Interviewer: The target is a DUF6966 domain-containing protein from Nocardioidaceae, possibly one domain of it: MQEREADERYDRLMVDLKSTCKLLMRYGERHWSDWMDSVRREIEAHDAHGLTRLLQAYGGMGSFNDVYLHPPDAQGGRATESRDNDLLEELRSQIWADATALLKALDRDA
The starting binder is an antibody Fv, heavy chain and then light chain: VH: QVQLVQSGAEVKKPGASVKVSCKASGYTFTLPRFHWVRQAPGQGLEWMGEIKLENGDTNYNEKFNTRVTMTRDTSTSTVYMELSSLRSEDTAVYYCVLEVRLGDVYVMGYWGQGTTVTVSS VL: DIQLTQSPSFLSASVGDRVTITCSASTSSDDLEWYQQKPGKAPKLLIYTVDSLHSGVPSRFSGSGSGTEFTLTISSLQPEDFATYYCHQAGGDTFTFGQGTKLEIK

Modelled complex:
């Protein structure tokens, strides 16, 4: 992976993690929002453990892949709920792809 | 490069129906969502509804709910908008719009070239 | 239902002027967008989430506001900025555009 591609993936990953935290907090998902912010800060500090820990969220019990955003009341818009869950799915898919590629690039350098 | 190519201009009489198509290409989203927005001559933008390409789920502006039908063909990445019981006030340019994700929101990021529908007796 | 009211509906200004367009929403939101439409063309996104500049949009465009009151500012008006500007907000299951502000360059 070229350095320019790695920089673009890193920048996107950092933005997407922040966006994910904001979306999760809109629905009161404090556990996962705190988790994602914690790994974001580790990655920002250039700790490769942060990438490994981030990817572990995708396979654990009650994993990040299982999260579905429920409106806090029964009058939440059907389209808004659908859109925000699509947004979460796209965010977590892109985060997986970028984190995986960055971690693979670090293994190549090792 | 994302492209939205709409069907050509239509001239209709009052009481008829029109069906406008929009073929999308070059997008990489797994869950694309489309909107239809119209603009009468000299007027502002009016949202008509939205459709999710994957499953065909729709959400219509109440103003059009009894007259609009949106459909899709996933194999060709094409969405359609059909407006029935046409009146002269339905004369407008009809835009298809593909959402794009920017951070933690979707926005109306890609617009087709527009399809002019003229309703005249 | 969301209602968006733009002010002014029509504005005439000279190249180099600072221009401000206001959007008032009936419902509070942080997801207000601004679109530019030139004659005969589809709208283009300028600003999303109140104050975030879309890629490729010149830095003379900026957005601000909170709650129900929002502004689009062009710091030094250019000839290519002749257009109609729309605010836009999604709320629940509806999507609403302001009525538009037509900007003419003297």
């Amino acid at each position: 992976m070229q350095e320019r591609e790695a920089d673009e993936r890193y920048d996107r990953l950092m933005v997407d993690l922040k966006s994910t935290c904001k979306l999760l907090m809109r629905y009161g998902e404090r556990h996962w929002s705190d988790w994602m912010d914690s790994v974001r800060r580790e990655i920002e500090a250039h700790d490769a453990h942060g990438l490994t820990r981030l990817l572990q969220a995708y396979g654990g019990m009650g994993s990040f892949n299982d999260v579905y955003l429920h409106p806090p009341d029964a009058q939440g818009g059907r389209a808004t709920e659908s859109r925000d869950n699509d947004l979460l799915e796209e965010l977590r898919s892109q985060i997986w792809a970028d984190a995986t590629a960055l971690l693979k690039a670090l293994d190549r350098d090792a | 490069q994302v492209q939205l190519v709409q069907s050509g201009a239509e001239v209709k009489k009052p009481g008829a129906s029109v069906k406008v198509s929009c073929k999308a290409s070059g997008y990489t989203f797994t869950l694309p969502r489309f909107h239809w927005v119209r603009q009468a001559p000299g007027q502002g933008l009016e949202w008509m509804g939205e459709i999710k390409l994957e499953n065909g789920d729709t959400n219509y502006n109440e103003k059009f709910n009894t007259r609009v039908t949106m459909t899709r063909d996933t194999s060709t990445s094409t969405v359609y908008m059909e407006l029935s019981s046409l009146r002269s006030e339905d004369t407008a340019v009809y835009y298809c719009v593909l959402e794009v994700r920017l951070g933690d929101v979707y926005v109306m990021g890609y617009w087709g070239q527009g399809t002019t529908v003229t309703v005249s007796s | 239902d969301i209602q968006l009211t733009q002010s002014p509906s029509f504005l005439s200004a000279s190249v180099g002027d600072r221009v401000t367009i206001t959007c008032s929403a009936s419902t509070s939101s942080d997801d207000l967008e601004w679109y530019q439409q030139k004659p005969g063309k589809a709208p283009k996104l300028l600003i999303y989430t109140v104050d975030s500049l879309h890629s490729g949009v010149p830095s003379r465009f900026s957005g601000s506001g909170s709650g129900t009151e929002f502004t689009l500012t062009i710091s030094s008006l250019q000839p290519e900025d002749f257009a109609t500007y729309y605010c836009h907000q999604a709320g629940g299951d509806t999507f609403t555009f302001g009525q538009g502000t037509k900007l003419e360059i003297k």
Where does this binder sit on the target?

Designer: On a mostly helical surface. One part runs from Ser19 to Arg26, and the other from Gln75 to Leu91. It is rich in charge: Lys22, Arg26, Arg78 and Arg83 are basic, while Asp84, Asp86, Glu89 and Glu90 are acidic. Leu23, Leu87 and Leu91 add greasy patches. Binder residues carry H: or L: for heavy or light chain, numbered sequentially along each chain; residues without a prefix are the target's. Structures and binding outcomes alike are model predictions, and experiments might show something different.

Interviewer: The first trial joins H:Arg101Lys + L:Gly92Pro. Does it give better affinity than the baseline?

Designer: In the baseline, H:Arg101 in CDR-H3 forms a salt bridge with Asp16 and lies against Leu87 and Leu91. L:Gly92 in CDR-L3 makes a backbone hydrogen bond to Thr80. The prediction is no: much poorer affinity, so the baseline stays. The binder shifts, H:Lys101 ends up near the like-charged Arg26, and L:Pro92 only grazes Gly77, Arg78 and Ala79. Lost charge pairing and a lost backbone bond may both contribute, but the trial cannot separate them.

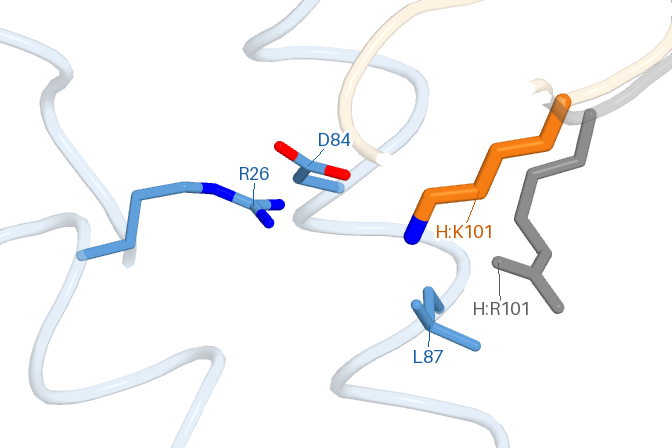
H:Arg101Lys near the target's Arg26, Asp84 and Leu87, with the old side chain in gray, the new one in orange and the target's residues in blue. Dashes in these pictures mark polar contacts in a single prediction; some don't hold up in repeat predictions, and the text doesn't count them.

Interviewer: Next is H:Arg33Tyr + H:Asp104Ser + H:Tyr106Glu. Is binding enhanced?

Designer: H:Arg33 in CDR-H1 pairs with Asp86 and hydrogen-bonds to Ser82, though it also sits near Arg83. In CDR-H3, H:Asp104 forms salt bridges with Lys22 and Arg26, and H:Tyr106 spreads over Arg83, Asp86, Leu87 and Glu90. Binding is predicted to be strongly diminished, and the baseline is unchanged. The model gives no dependable placement for the variant, so its contacts can't be read. Losing the acid that faces two basic residues is one plausible cause among three edits.

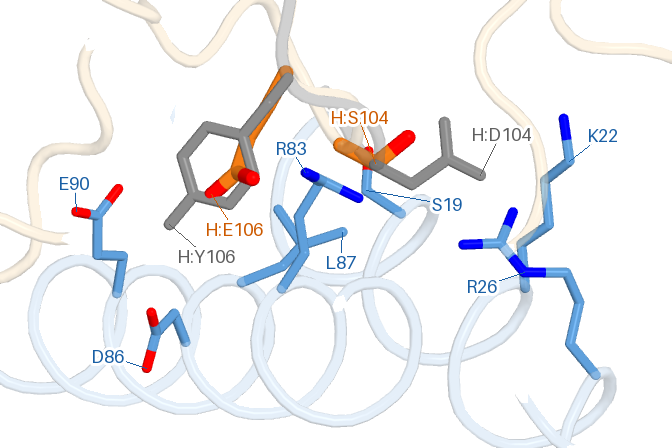
H:Asp104Ser and H:Tyr106Glu, laid onto the earlier design's pose, near the target's Lys22, Arg26, Asp86 and Glu90.

Interviewer: Now H:Arg101Ile alone. Could it cost the binder some of its grip?

Designer: The old arginine still holds Asp16 and lies along Leu87 and Leu91. Yes, the predicted grip loosens, and the edit is dropped. H:Ile101 rests on Leu87, Glu90 and Leu91, and H:Thr30 and H:Leu31 gain hydrogen bonds to Glu90, but H:Tyr106 loses its contact there. Probably the greasy side chain suits the leucines without making up for the lost charge pair.

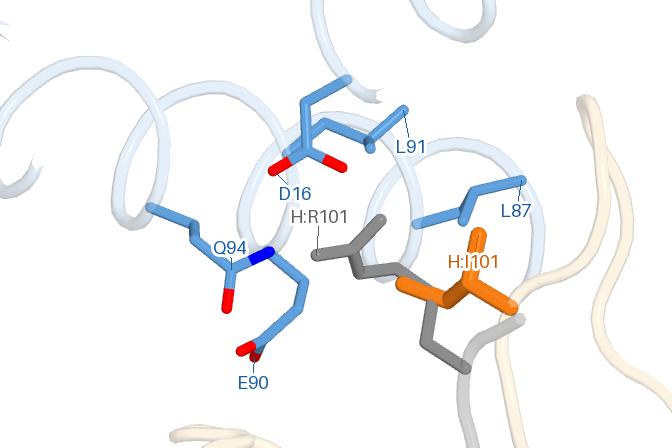
H:Arg101Ile near the target's Asp16, Leu87, Glu90 and Leu91.

Interviewer: H:Lys52Asn + H:Asp104Val comes next. Can this variant out-bind the baseline?

Designer: H:Lys52 in CDR-H2 forms a salt bridge with Asp86, and H:Asp104 forms its own with Lys22 and Arg26. The variant is predicted to fall far short, so the baseline holds. No reliable pose emerges. Both edits remove a charge that faces an opposite charge on the target, which likely hurts, though the share of each is unknown.

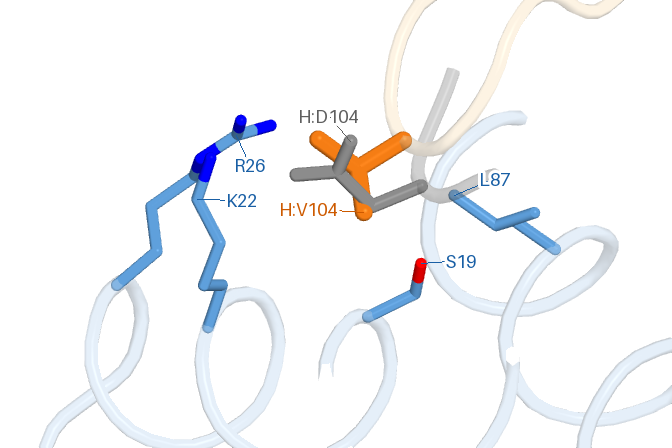
H:Asp104Val near the target's Ser19, Lys22, Arg26 and Leu87.

Interviewer: Back to position 101, with H:Arg101Leu. Does it retain, exceed or fall short of the baseline's binding?

Designer: The residue being replaced is again the arginine that reaches Asp16 and lines Leu87 and Leu91. The variant is predicted to fall far short, and the baseline remains. Its placement is too uncertain to list new contacts. Leucine, like isoleucine, cannot form the salt bridge; why it fares even worse than isoleucine, the contacts don't explain.

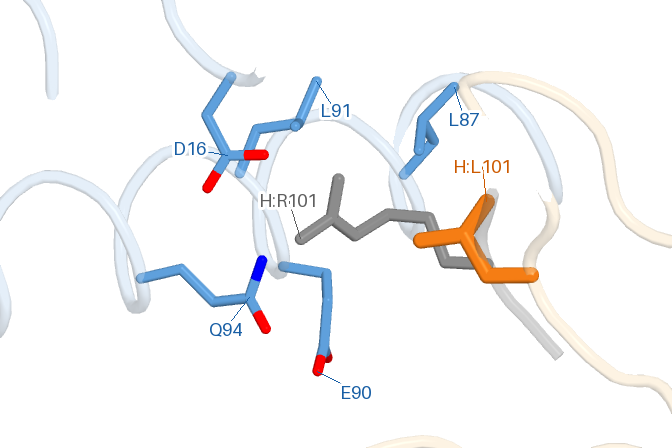
H:Arg101Leu near the target's Asp16, Leu87, Glu90 and Leu91.

Interviewer: What about H:Asn59Trp? Is it expected to be affinity-enhancing or affinity-reducing?

Designer: H:Asn59 in CDR-H2 rests on Ala79. The edit is expected to be neither, and it isn't carried forward. H:Trp59 covers more, touching Arg78, Ala79 and Ser82. The added surface brings no predicted gain, and the contacts don't show why.

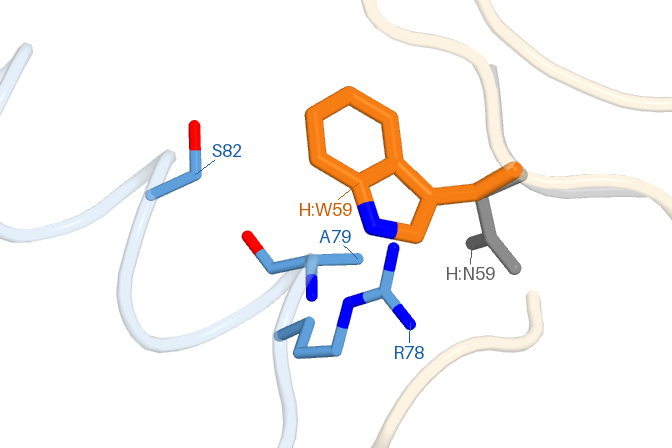
H:Asn59Trp near the target's Arg78, Ala79 and Ser82.

Interviewer: The next trial is H:Leu31Val + H:Val105Ser + H:Tyr106Ser. Does it give better affinity?

Designer: H:Leu31 in CDR-H1 sits against Asp86 and Glu89, and H:Val105 only brushes Leu87. H:Tyr106 has the broad contact, plus side-chain hydrogen bonds to Glu90 and to the backbone of Asp86 and Leu87. The prediction is poorer affinity, so the baseline stays. H:Val31 keeps only Asp86, and H:Ser106 keeps only Arg83. The shrunken contact at 106 is the most visible loss, but the edits are not tested separately here.

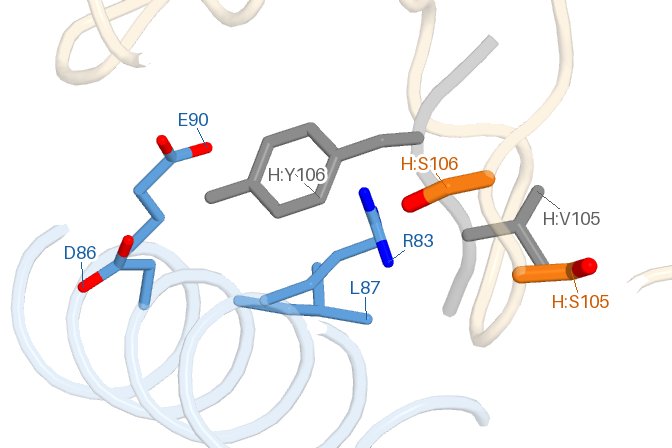
H:Tyr106Ser and H:Val105Ser near the target's Arg83, Asp86, Leu87 and Glu90.

Interviewer: Then H:Tyr106Glu by itself. Is binding enhanced?

Designer: The same tyrosine is at stake, with its ring across Arg83, Asp86, Leu87 and Glu90. Binding is predicted to be diminished, and the edit is set aside. H:Glu106 has only slight contact with Arg83 and Leu87. New hydrogen bonds from H:Thr30 and H:Leu31 to Glu90 don't compensate. The likely reason is that glutamate has no ring and brings negative charge near Asp86 and Glu90.

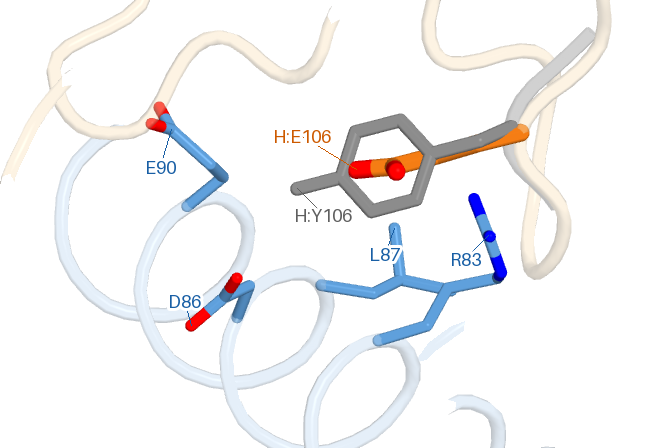
H:Tyr106Glu near the target's Arg83, Asp86, Leu87 and Glu90.

Interviewer: H:Arg33Met + H:Thr58Met follows. Could it cost some grip?

Designer: H:Arg33 links to Ser82 and Asp86, while H:Thr58 in CDR-H2 just meets Arg78. Yes, the grip is predicted to loosen severely, and the baseline is kept. The model offers no trustworthy pose. Methionine can neither pair with Asp86 nor hydrogen-bond well to Ser82, a plausible cause, though H:Thr58Met may contribute.

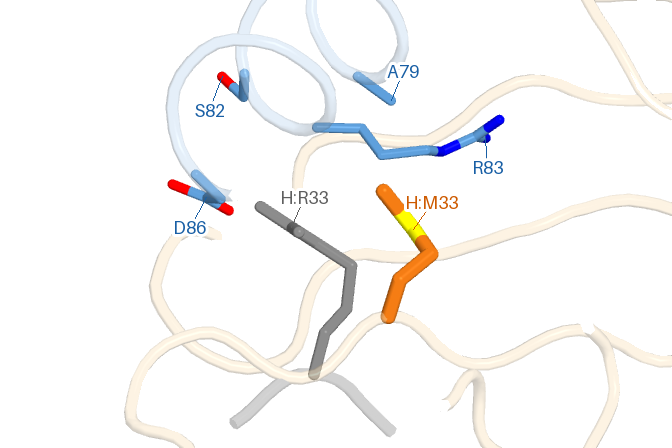
H:Arg33Met near the target's Ala79, Ser82, Arg83 and Asp86.

Interviewer: Now H:Leu31Phe + H:Tyr106Trp. Can it out-bind the baseline?

Designer: H:Leu31 lies on Asp86 and Glu89, and H:Tyr106 combines its wide contact with several hydrogen bonds. Yes, the variant is predicted to bind better, and it becomes the baseline. H:Phe31 keeps both neighbors and adds a backbone hydrogen bond to Glu90. H:Trp106 keeps all four of the tyrosine's packing partners, and its side chain now hydrogen-bonds to the backbone of Arg83. Larger aromatic surface probably helps, but the pair shares the credit.

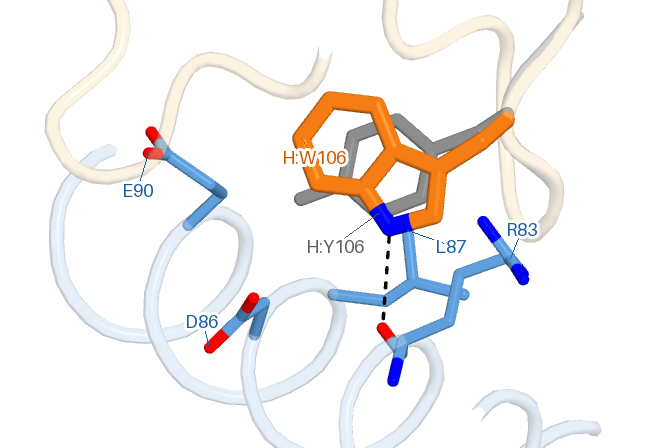
H:Tyr106Trp near the target's Arg83, Asp86, Leu87 and Glu90.

Interviewer: On that new baseline, H:Glu99Leu. Does it retain, exceed or fall short?

Designer: H:Glu99 in CDR-H3 forms a salt bridge with Arg83. The variant is predicted to exceed the baseline and replaces it. H:Leu99 merely skims Arg83, while H:Phe31 gains contact with Glu90 and H:Arg33 with Ser82. Since H:Glu50 also pairs with Arg83, the second acid may have been dispensable. That is an inference; the direct contacts at 99 alone would not suggest a gain.

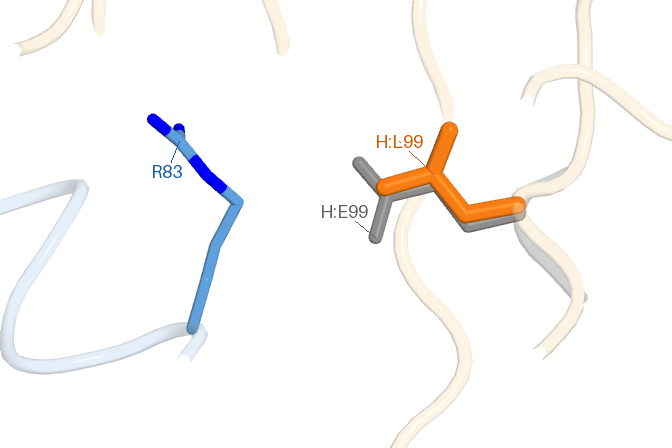
H:Glu99Leu near the target's Arg83.

Interviewer: And H:Glu50Gln? Enhancing or reducing?

Designer: H:Glu50 in CDR-H2 holds Arg83 through a salt bridge. The edit is expected to be strongly reducing, so the baseline stands. H:Gln50 makes only light contact with Ala79 and Arg83, and L:Asp93 loses its hydrogen bonds to Thr80. Glutamine is close in size but uncharged, which points to the negative charge as what matters.

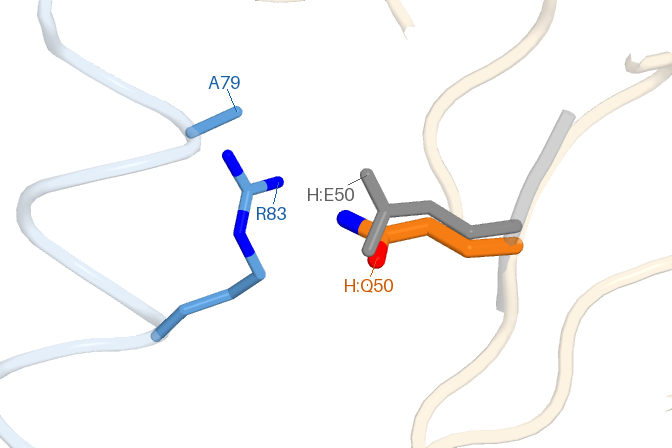
H:Glu50Gln near the target's Ala79 and Arg83.

Interviewer: Next, H:Phe29Asn + H:Glu50Arg + H:Leu99Pro. Better affinity?

Designer: H:Phe29 in CDR-H1 lightly meets Glu90, H:Glu50 pairs with Arg83, and H:Leu99 skims that same arginine. The prediction is far poorer affinity, with the baseline unchanged. There is no dependable pose to read. An arginine at 50 would put positive charge where Arg83 already sits, a likely problem, but the other two edits may also do harm.

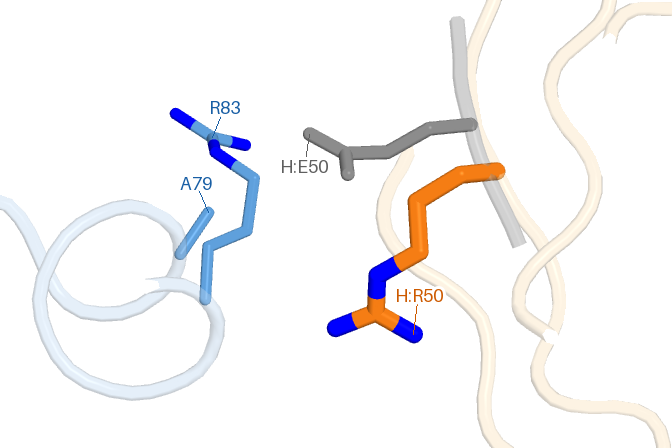
H:Glu50Arg, laid onto the earlier design's pose, near the target's Ala79 and Arg83.

Interviewer: H:Glu50Asp + H:Leu99Tyr + H:Val105Tyr, then. Is binding enhanced?

Designer: The old residues are the glutamate paired with Arg83, the leucine beside it, and a valine that brushes Leu87. Binding is predicted to be diminished, and the baseline remains. The binder shifts: H:Tyr99 rests on Arg83, but H:Asp50 and H:Tyr105 have no steady target contact, and H:Phe31 loses Asp86 and Glu90. Aspartate is shorter than glutamate, so it may not reach Arg83, though the two added tyrosines could also disturb the fit.

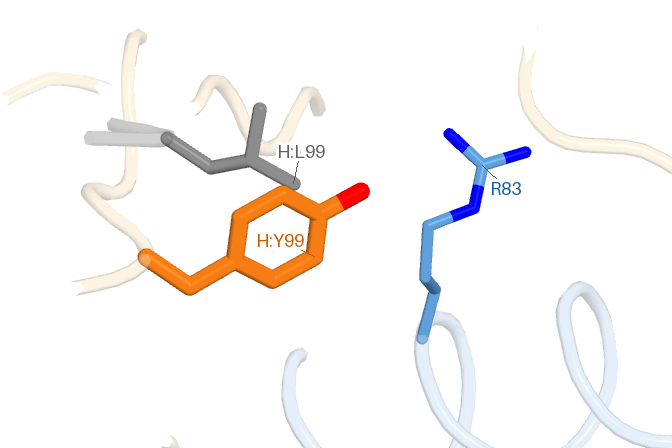
H:Leu99Tyr near the target's Arg83.

Interviewer: On the light chain, L:Ala90Leu. Could it cost some grip?

Designer: L:Ala90 in CDR-L3 has no steady contact with the target. The grip is predicted to stay about as before, and the edit isn't adopted. L:Leu90 lightly reaches Thr80 and Arg83, while L:Gly92 loses a backbone hydrogen bond to Arg83. The small gain and the loss may offset each other.

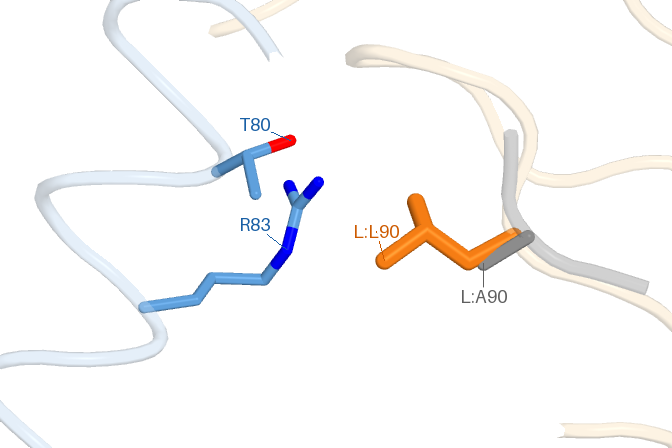
L:Ala90Leu near the target's Thr80 and Arg83.

Interviewer: Next is H:Arg33Tyr + H:Val100Glu + H:Arg101Ile. Can it out-bind the baseline?

Designer: H:Arg33 bonds to Ser82 and pairs with Asp86, H:Val100 has no steady target contact, and H:Arg101 holds Asp16. Yes, it is predicted to bind better, and it becomes the baseline. H:Tyr33 hydrogen-bonds to Ser82 and Asp86 and rests on Arg83. H:Ile101 lies on Leu87 and Glu90, while H:Glu100 still touches nothing steadily. Tyrosine likely keeps the polar links without a positive charge beside Arg83, but no single edit can claim the gain.

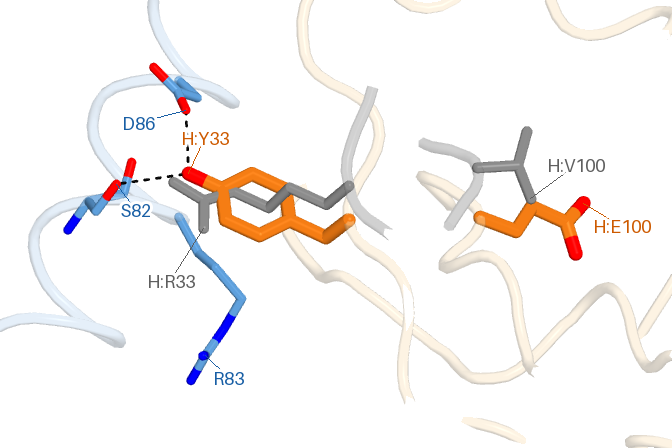
H:Arg33Tyr and H:Val100Glu near the target's Ser82, Arg83 and Asp86.

Interviewer: And H:Asp57Gln? Does it retain, exceed or fall short?

Designer: H:Asp57 in CDR-H2 has no steady target contact. The variant is predicted to retain the baseline's binding, about equal, so the baseline is left alone. H:Gln57 just brushes Ser82, probably too little to matter.

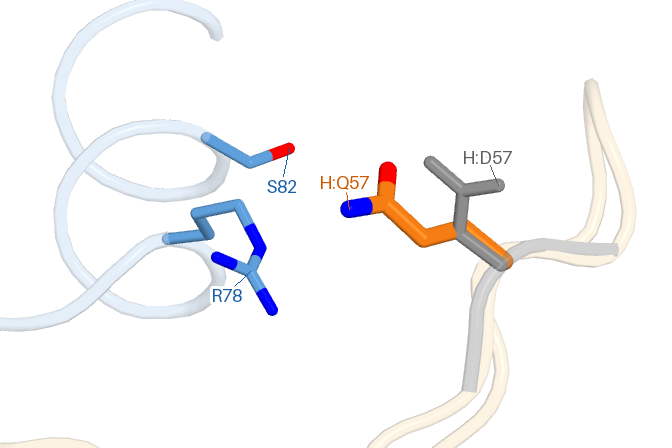
H:Asp57Gln near the target's Arg78 and Ser82.

Interviewer: Which design stands at the end?

Designer: The one carrying H:Leu31Phe, H:Arg33Tyr, H:Glu99Leu, H:Val100Glu, H:Arg101Ile and H:Tyr106Trp. It is predicted to bind far better than the start. Its sequences are: VH: QVQLVQSGAEVKKPGASVKVSCKASGYTFTFPYFHWVRQAPGQGLEWMGEIKLENGDTNYNEKFNTRVTMTRDTSTSTVYMELSSLRSEDTAVYYCVLLEILGDVWVMGYWGQGTTVTVSS VL: DIQLTQSPSFLSASVGDRVTITCSASTSSDDLEWYQQKPGKAPKLLIYTVDSLHSGVPSRFSGSGSGTEFTLTISSLQPEDFATYYCHQAGGDTFTFGQGTKLEIK

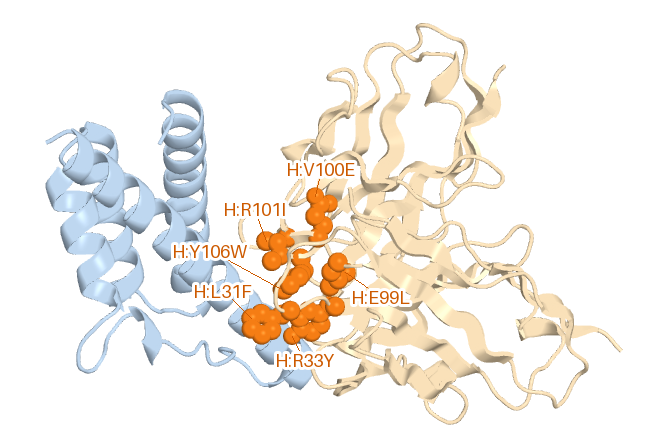
The whole final complex, with the target in pale blue, the binder in pale orange and the side chains that differ from the start as orange spheres.

Interviewer: So what does this target want from a binder?

Designer: The predictions favor matching its charges and covering its greasy patches. Position H:50 wants a glutamate for Arg83: glutamine alone costs a great deal, and aspartate or arginine fail in combinations. H:106 wants a large aromatic over Arg83 and Leu87. Glutamate alone is worse there, serine fails in company, and tryptophan succeeds alongside H:Phe31.

H:Asp104 faces Lys22 and Arg26, and both trials that remove it do far worse, though always with other edits. H:Lys52 pairs with Asp86 and is best kept, on thinner evidence. At H:33, tyrosine serves Ser82 and Asp86 in the final design, yet it also appears in a failed trio, so its value may depend on its neighbors. Methionine there finds no support.

H:101 depends on context too: isoleucine is worse alone but accepted beside H:Tyr33 and H:Glu100, while leucine alone is much worse. At H:99, leucine is favored over a second acid near Arg83. On the light chain, L:Asp93 bonds to the stretch from Arg78 to Thr80 and is never varied, so keeping it is the cautious choice.

What to avoid is losing the acids that face Arg83 and Arg26, or placing new negative charge near Asp86 and Glu90. Extra contact isn't a gain in itself, either: the larger side chains at H:59 and L:90 leave predicted binding about where it was.